Target, a sigma-70 family RNA polymerase sigma factor from Cyclobacteriaceae: MQDLQNSREFENPFSFSKDNGHLADDASIWNLFKSGNESAFIKIYESNFDRLYAYGLRITKDKDLVKDSIQDLFIELRKGRNNLGNTDNIKFYLFKCLKRKIIKESGKWYSNLEDINDNYFFSFNFSHEHHLINRQIDEEQVMKLDLAVKKLSPRKKEVIYYFFYEGLSYQQIQEIMGLENIKSARNLIYKALDFLREVLK

Starting binder, a 119-residue nanobody (VHH): EVQLLESGGGLVQPGGSLRLSCAASGRLFSGFLLAWFRQAPGKERELVSEISRRNNINYADSVKGRFTISRDNSKNTLYLQMNSLKPEDTAVYYCNAAGLNYYGFFDYWGQGTLVTVSS

Predicted complex (target, then binder):
Amino acid sequence: MQDLQNSREFENPFSFSKDNGHLADDASIWNLFKSGNESAFIKIYESNFDRLYAYGLRITKDKDLVKDSIQDLFIELRKGRNNLGNTDNIKFYLFKCLKRKIIKESGKWYSNLEDINDNYFFSFNFSHEHHLINRQIDEEQVMKLDLAVKKLSPRKKEVIYYFFYEGLSYQQIQEIMGLENIKSARNLIYKALDFLREVLK
Amino acid sequence: EVQLLESGGGLVQPGGSLRLSCAASGRLFSGFLLAWFRQAPGKERELVSEISRRNNINYADSVKGRFTISRDNSKNTLYLQMNSLKPEDTAVYYCNAAGLNYYGFFDYWGQGTLVTVSS
């Protein structure tokens, strides 16, 4: 019997169709929040805090900066909600805002990718995620994956995190990474995949 | 464990058409980045077409307007409809499914199917 293979699609880590349903709910919750509904604001905050904290720590090691940036982000959202644009993906919207705020508050200014290569940071660690979910996975295989991912350039780490772990589209990846076009996002993904194929074969 | 099996290759005249199929064992196609690659003799393997988890479709410039990628999740099958075939389309065509998550890196390849375009 293939219990893991027979898991319902919403329990399958590769299932994407159920995340699309959340996008529709996001637009409704976002509109309620914009109109002044405090329960919607609280739901957005509570549903996203842990995800934002984990995401912020991928961008910087400064835990206090991440916490302060999240608090400032939500204070500013609440104060300015009448003037916010629409969204059907609250997670993506908040990721963009938090990344921008962390970079600004770090006191660093970058004009292009070459200026940030020495200081650019992005972390992603599968072994940390593995212990929270399922112990049936081969720990040696997960360790090999972590080592391979650590060898990726920061930009390649970031793009595979967005695409495979967070399920962002190429368009969304282009926007949050400041890439010239969608083709650039796709090229980064395939370069990261090629690297992983070489190292993990 | 997932196995990919391509079919539908063969010999065809220039201007002709072929439909490639890639059947997967197991329930895996939802959530994966699905792609067709090809490798001509003496050349590196190249991406031909892809379909993302959100059904975003892309084609290599050399095949745009002639090739169509599609999938049938109920049959766990990926398709490549190839029209207006040219001799430069001659290659072994490979199906690929790639996924990356907290369970691991999953990179499945078929054995390939040969497409030959010549008079």
């Amino acid at each position: 019997m293939q219990d893991l293979q027979n898991s319902r699609e919403f329990e399958n880590p590769f299932s994407f169709s159920k995340d699309n349903g959340h996008l529709a709910d996001d637009a409704s919750i976002w509109n309620l929040f914009k109109s002044g509904n405090e329960s919607a604001f609280i739901k957005i905050y509570e549903s996203n805090f842990d995800r934002l904290y984990a995401y912020g720590l991928r961008i910087t090691k400064d835990k206090d900066l991440v916490k302060d940036s999240i608090q400032d982000l939500f204070i500013e959202l609440r104060k300015g909600r009448n003037n916010l644009g629409n969204t059907d993906n609250i997670k993506f919207y908040l990721f963009k805002c938090l990344k921008r705020k962390i970079i600004k508050e770090s006191g660093k200014w970058y004009s292009n990718l070459e200026d940030i290569n020495d200081n650019y940071f992005f972390s992603f660690n599968f072994s940390h995620e593995h212990h929270l979910i399922n112990r049936q996975i081969d720990e040696e295989q997960v360790m090999k994956l972590d080592l391979a991912v650590k060898k990726l350039s920061p930009r390649k780490k970031e793009v595979i995190y967005y695409f495979f772990y967070e399920g962002l589209s190429y368009q969304q990846i282009q926007e949050i990474m400041g890439l010239e076009n969608i083709k650039s996002a796709r090229n980064l993904i395939y370069k990261a995949l090629d690297f992983l194929r070489e190292v993990l074969k | 464990e997932v196995q990919l099996l391509e079919s539908g290759g063969g010999l065809v005249q220039p201007g002709g058409s072929l439909r490639l199929s890639c059947a997967a064992s197991g329930r895996l196609f939802s959530g994966f980045l699905l792609a067709w690659f090809r490798q001509a003799p003496g050349k590196e393997r190249e991406l031909v077409s892809e379909i993302s988890r959100r059904n975003n479709i892309n084609y290599a410039d050399s095949v745009k307007g002639r090739f169509t990628i599609s999938r049938d999740n109920s049959k766990n099958t990926l398709y490549l409809q190839m029209n207006s075939l040219k001799p430069e389309d001659t290659a072994v065509y490979y199906c690929n499914a790639a996924g990356l998550n907290y369970y691991g890196f999953f990179d499945y390849w078929g054995q390939g199917t040969l497409v030959t375009v010549s008079s």

The site is mostly helical. It combines hydrophobic target residues, including F126, L145, I160, F163, F164 and L193, with the more polar Y170, R186, Y190 and R197 and a loop carrying P13 and F14. Numbering runs sequentially along each chain, without an antibody scheme. All structures and binding outcomes here are computed, and none has been measured. Each step alters the template, meaning the best design so far.

## Step 1: L100->Y

Binder L100, in CDR3, nestles against target F126, L145, I160 and F164. How does the L100->Y variant stack up against the starting design on binding?

Prediction: Far behind it. No reliable bound arrangement emerges. Tyrosine's ring and hydroxyl are probably too bulky or polar for this hydrophobic pocket.

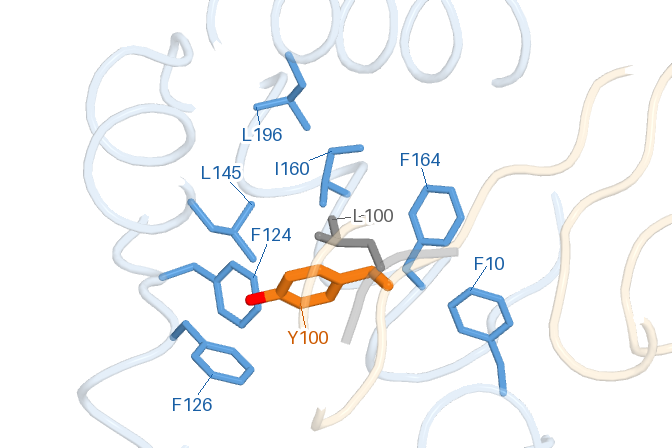
L100->Y, with the old side chain gray, the new one orange, and target residues including F126, L145, I160 and F164 blue. Only one of the repeated predictions is pictured each time, with dashes for its possible hydrogen bonds; the description keeps to bonds found in a majority of the models.

## Step 2: R27->P and L33->H

In the binder's CDR1, R27 has no lasting contact, while L33 rests against target F163 and Y190. After R27->P and L33->H, does the binder attach better?

Prediction: No, it attaches far less well. The complex cannot be modelled with confidence. Histidine may be too polar for this aromatic patch, or proline may distort the loop; their effects are not separated.

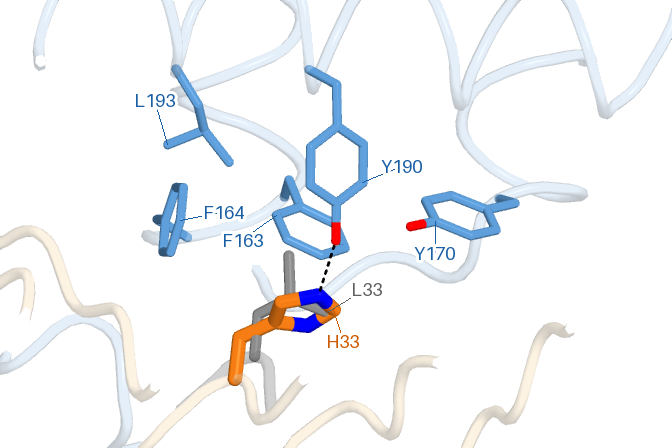
L33->H beside target F163, F164, Y170, Y190 and L193.

## Step 3: A98->V

Binder A98, in CDR3, only grazes target F164, L193 and R197. What does A98->V do to binding?

Prediction: It enhances binding, and this variant becomes the template. V98 settles against target L193, which binder F105 gives up. The larger, branched side chain probably fills hydrophobic space that alanine leaves empty.

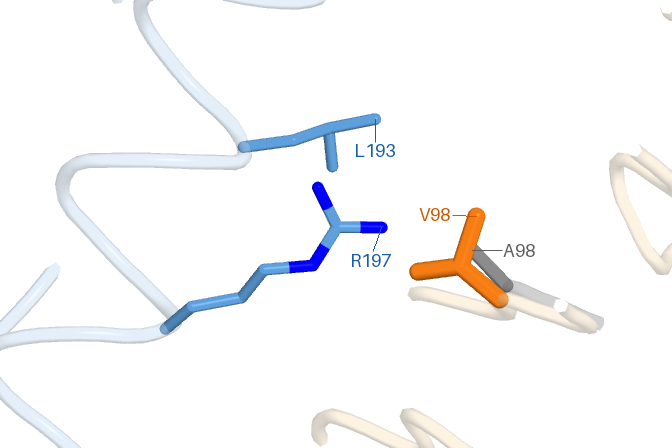
A98->V beside target L193 and R197.

## Step 4: L33->G

Binder L33 is the CDR1 residue lying against target F163 and Y190. How does the L33->G variant compare with the template on binding?

Prediction: Far behind it. The binder finds no convincing placement. Losing the side chain likely leaves a gap beside the target's rings, suggesting that leucine's hydrophobic bulk matters here.

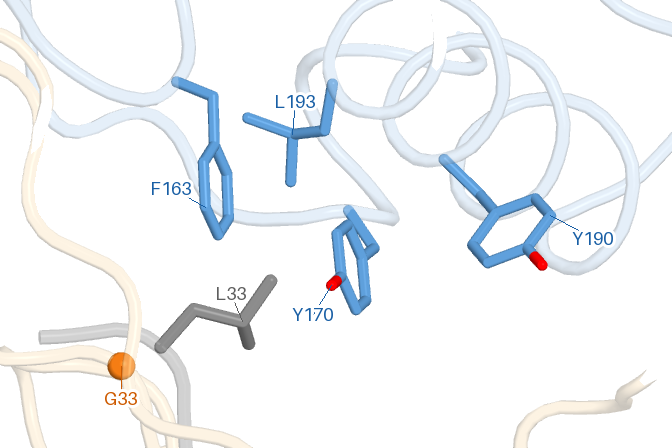
L33->G beside target F163, Y170, Y190 and L193.

## Step 5: L100->I and Y102->G

In CDR3, binder L100 occupies the pocket of target F126, L145, I160 and F164, while binder Y102 leans on target F126, E129 and I133. After L100->I and Y102->G, does the binder attach better?

Prediction: Yes, it attaches better, and both substitutions join the template. I100 keeps leucine's partners, G102 merely brushes target F126, H131 and V142, and binder R54 loses its hydrogen bond to the target's G167 backbone. Isoleucine apparently suits a pocket that tyrosine does not, but the contacts do not explain the gain, and neither substitution can be credited alone.

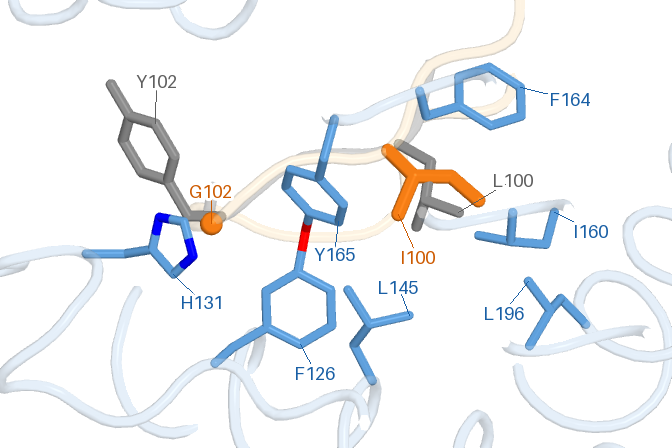
L100->I and Y102->G among target residues including F126, H131, L145, I160 and F164.

## Step 6: N56->E

Binder N56, in CDR2, makes only glancing contact with target S169. What effect does N56->E have on binding?

Prediction: It enhances binding and is carried forward. E56 lies against target S169 and Y170 and hydrogen-bonds to the backbone of Y170 and Q171. Binder S52 now meets target F163, and binder R54 regains its bond to target G167, although binder F29 and R53 lose some packing. Glutamate's extra length probably brings its carboxylate within reach of the backbone NH groups.

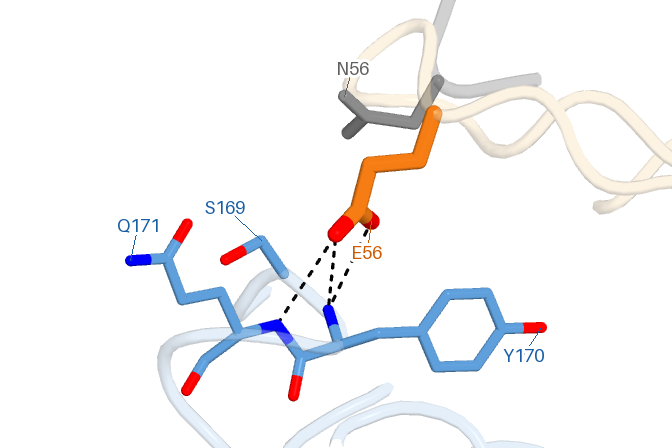
N56->E beside target S169, Y170 and Q171.

## Step 7: E50->F

Binder E50, in CDR2, sits against target Y170 and Y190 and hydrogen-bonds to both. How does the E50->F variant stack up against the template?

Prediction: Far behind it on binding. F50 touches target Y170 and R186, but the hydrogen bonds disappear. Binder L33 also loses target Y190, and binder E56 its bond to target Q171. Aromatic packing seems a poor replacement for a group that accepts hydrogen bonds from tyrosine hydroxyls.

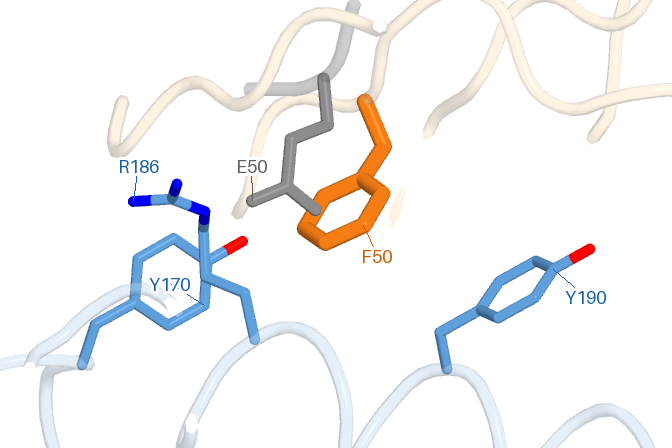
E50->F beside target Y170, R186 and Y190.

## Step 8: R54->Q

Binder R54, in CDR2, hydrogen-bonds to the backbone of target G167 and rests on target S169. After R54->Q, does the binder attach better?

Prediction: No, about as before, so the template keeps R54. Glutamine makes the same contacts, which suggests that the positive charge is dispensable.

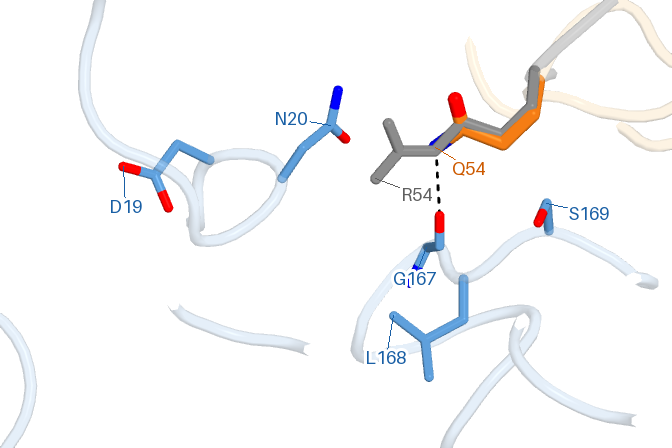
R54->Q beside target D19, N20, G167, L168 and S169.

## Step 9: G99->Q

Binder G99, in CDR3, lightly touches target F14 and F164. What does G99->Q do to binding?

Prediction: It leaves binding essentially unchanged and is not kept. Q99 only skims target F164, while binder N101 and Y103 lose their packing with target F14 and P13, respectively. The added side chain appears to find no useful partner.

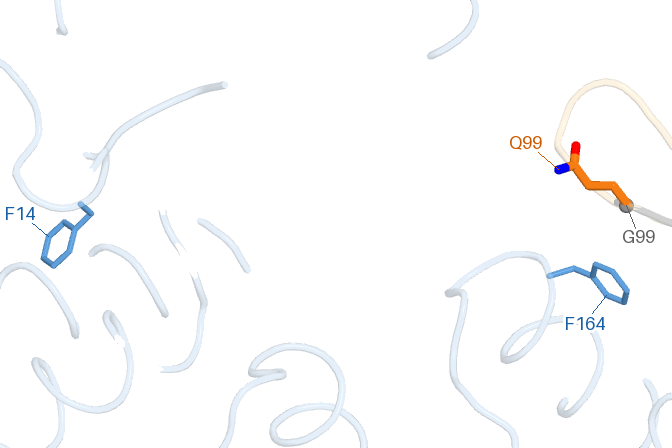
G99->Q beside target F14 and F164.

## Step 10: F105->L

Binder F105, in CDR3, lies along a target helix at L196, R197 and L200. How does the F105->L variant compare with the template on binding?

Prediction: Roughly level, and F105 stays. Leucine reaches the same residues, though binder Y103 loses target P13. This surface seems to accept a sizeable hydrophobic side chain with or without a ring.

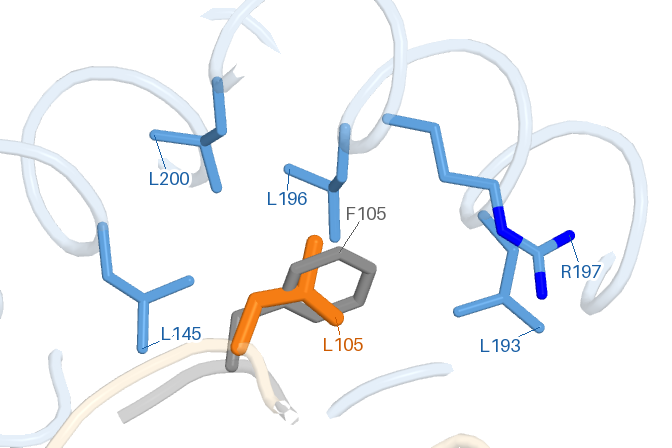
F105->L beside target L145, L193, L196, R197 and L200.

## Step 11: R53->K

Binder R53, in CDR2, has no consistent target partner in the template. Does R53->K make the binder attach better?

Prediction: No, about as before, and R53 remains. Lysine just grazes target F163, F164 and G167, and binder N101 loses target F14. Trading one positive side chain for another probably matters little at such a loosely engaged position.

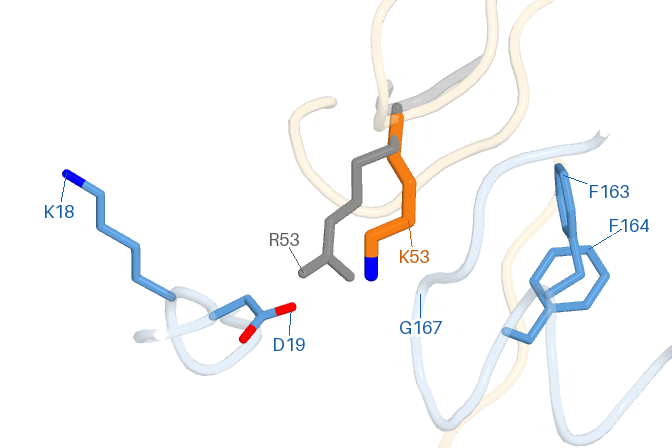
R53->K beside target K18, D19, F163, F164 and G167.

## Step 12: F105->Q

The ring of binder F105 covers target L196, R197 and L200. What does F105->Q do to binding?

Prediction: It impairs binding. Q105 loses those partners and only brushes target L145. Packing is reshuffled nearby: binder L33 and V98 gain target F164, binder F106 replaces I100 against target L145, and binder F32 and L33 lose target F14 and Y190, respectively. Since leucine is tolerated, glutamine's polarity is the likely problem.

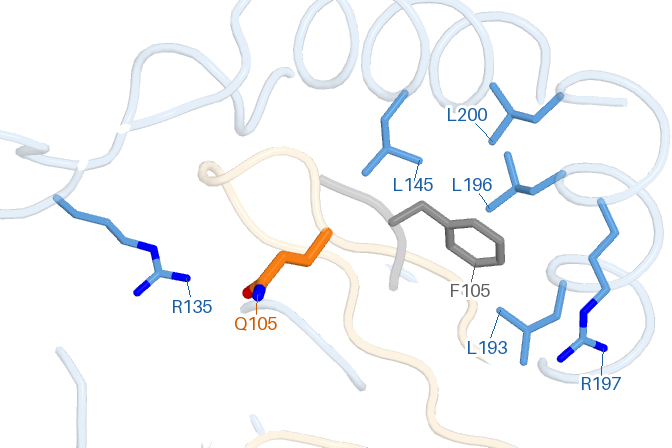
F105->Q among target residues including L145, L196, R197 and L200.

## Step 13: L28->V

Binder L28, in CDR1, scarcely reaches target N12. How does the L28->V variant stack up against the template on binding?

Prediction: Roughly level, so L28 is retained. Valine makes no lasting contact, and at this edge of the interface there is probably little to lose.

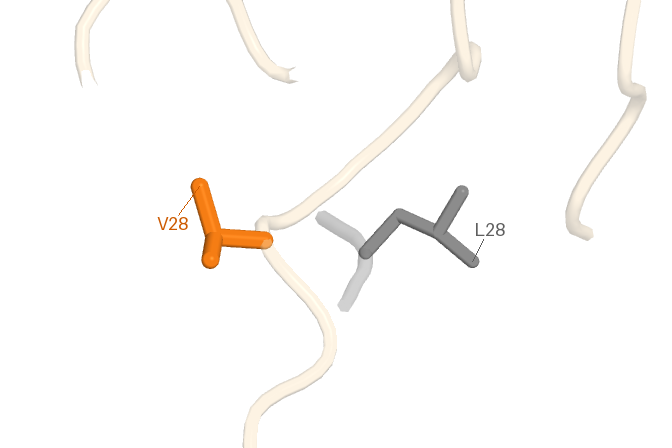
L28->V, with no target residue near enough to be drawn.

## Step 14: G99->I

Binder G99 sits in faint contact with target F14 and F164. After G99->I, does the binder attach better?

Prediction: No, about as before, and glycine stays. Isoleucine touches the same residues just as lightly. Binder R53 gains target F163, while binder E56 loses its bond to target Q171 and binder N101 loses target F14. As with glutamine, the extra bulk seems to be accommodated without being used.

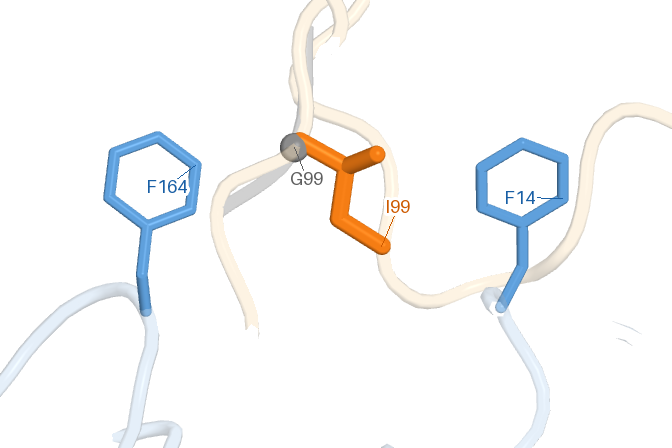
G99->I beside target F14 and F164.

## Step 15: S30->G

Binder S30, in CDR1, just brushes target F14. What effect does S30->G have on binding?

Prediction: It leaves binding about the same and is not adopted. G30 grazes target N12, and binder Y103 loses target P13. The serine hydroxyl apparently contributes little.

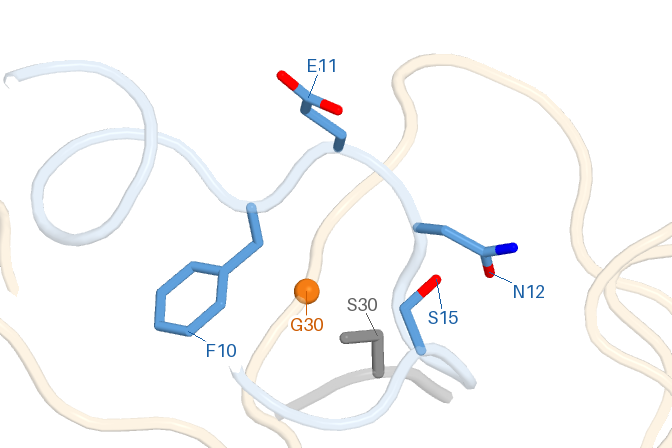
S30->G beside target F10, E11, N12 and S15.

## Step 16: E50->K

Binder E50 engages target Y170 and Y190 through both packing and hydrogen bonds. How does the E50->K variant compare with the template on binding?

Prediction: Far behind it. The binder shifts, and K50 rests on target Y190 without the hydrogen bonds, its positive charge close to target R197. Binder L33 and L47 lose target Y190, and binder E56 loses its bond to target Q171. As with phenylalanine, the missing acceptor is a likely cause, perhaps compounded here by repulsion.

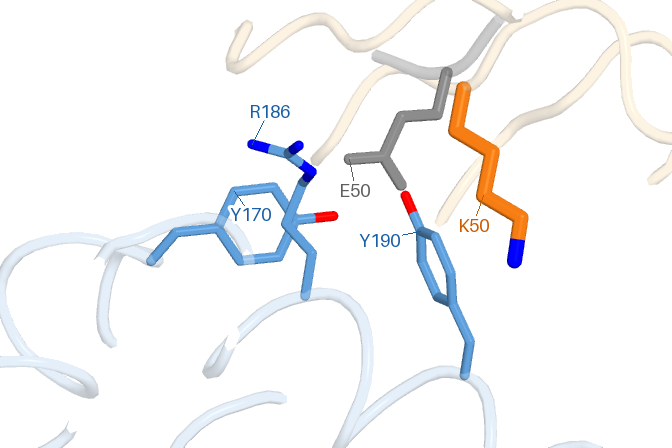
E50->K beside target Y170, R186 and Y190.

## The resulting design

The best design carries A98->V, L100->I, Y102->G and N56->E. It is predicted to bind far better than the start, with a confidently modelled interface.

Its sequence: EVQLLESGGGLVQPGGSLRLSCAASGRLFSGFLLAWFRQAPGKERELVSEISRRNEINYADSVKGRFTISRDNSKNTLYLQMNSLKPEDTAVYYCNAVGINGYGFFDYWGQGTLVTVSS

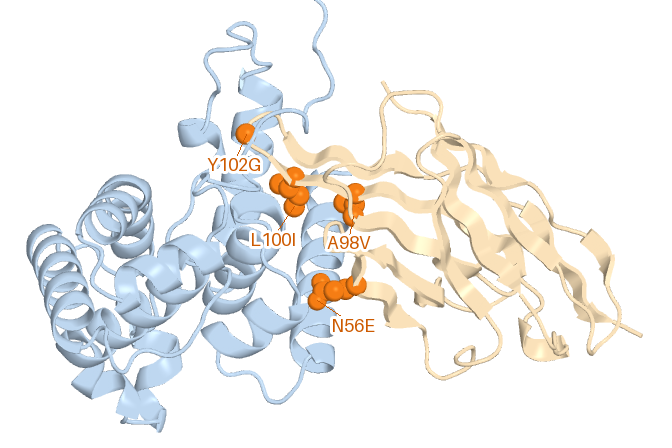
The whole final complex, with the target pale blue, the binder pale orange, and side chains that differ from the start as orange spheres.

## What does this target want from a binder?

The predictions favor a hydrophobic CDR3: valine at 98 against target L193, isoleucine or leucine at 100 in the pocket of target F126, L145, I160 and F164, and phenylalanine or leucine at 105 along target L196 and L200. They also favor leucine at binder 33, which joins framework F37 and L47 around target Y190.

For polar contacts, they favor glutamate at binder 50, for target Y170 and Y190, and at binder 56, for the backbone of target Y170 and Q171. Binder N58 engages target R186, and binder N96 and D107 engage target R197, though these positions are untested.

Binder positions 28, 30, 53, 54 and 99 tolerate the substitutions tried without predicted gain, and glycine at 102 is supported only alongside I100. The predictions argue against tyrosine at 100, glutamine at 105, glycine at 33, H33 combined with P27, and an aromatic or positive replacement for E50.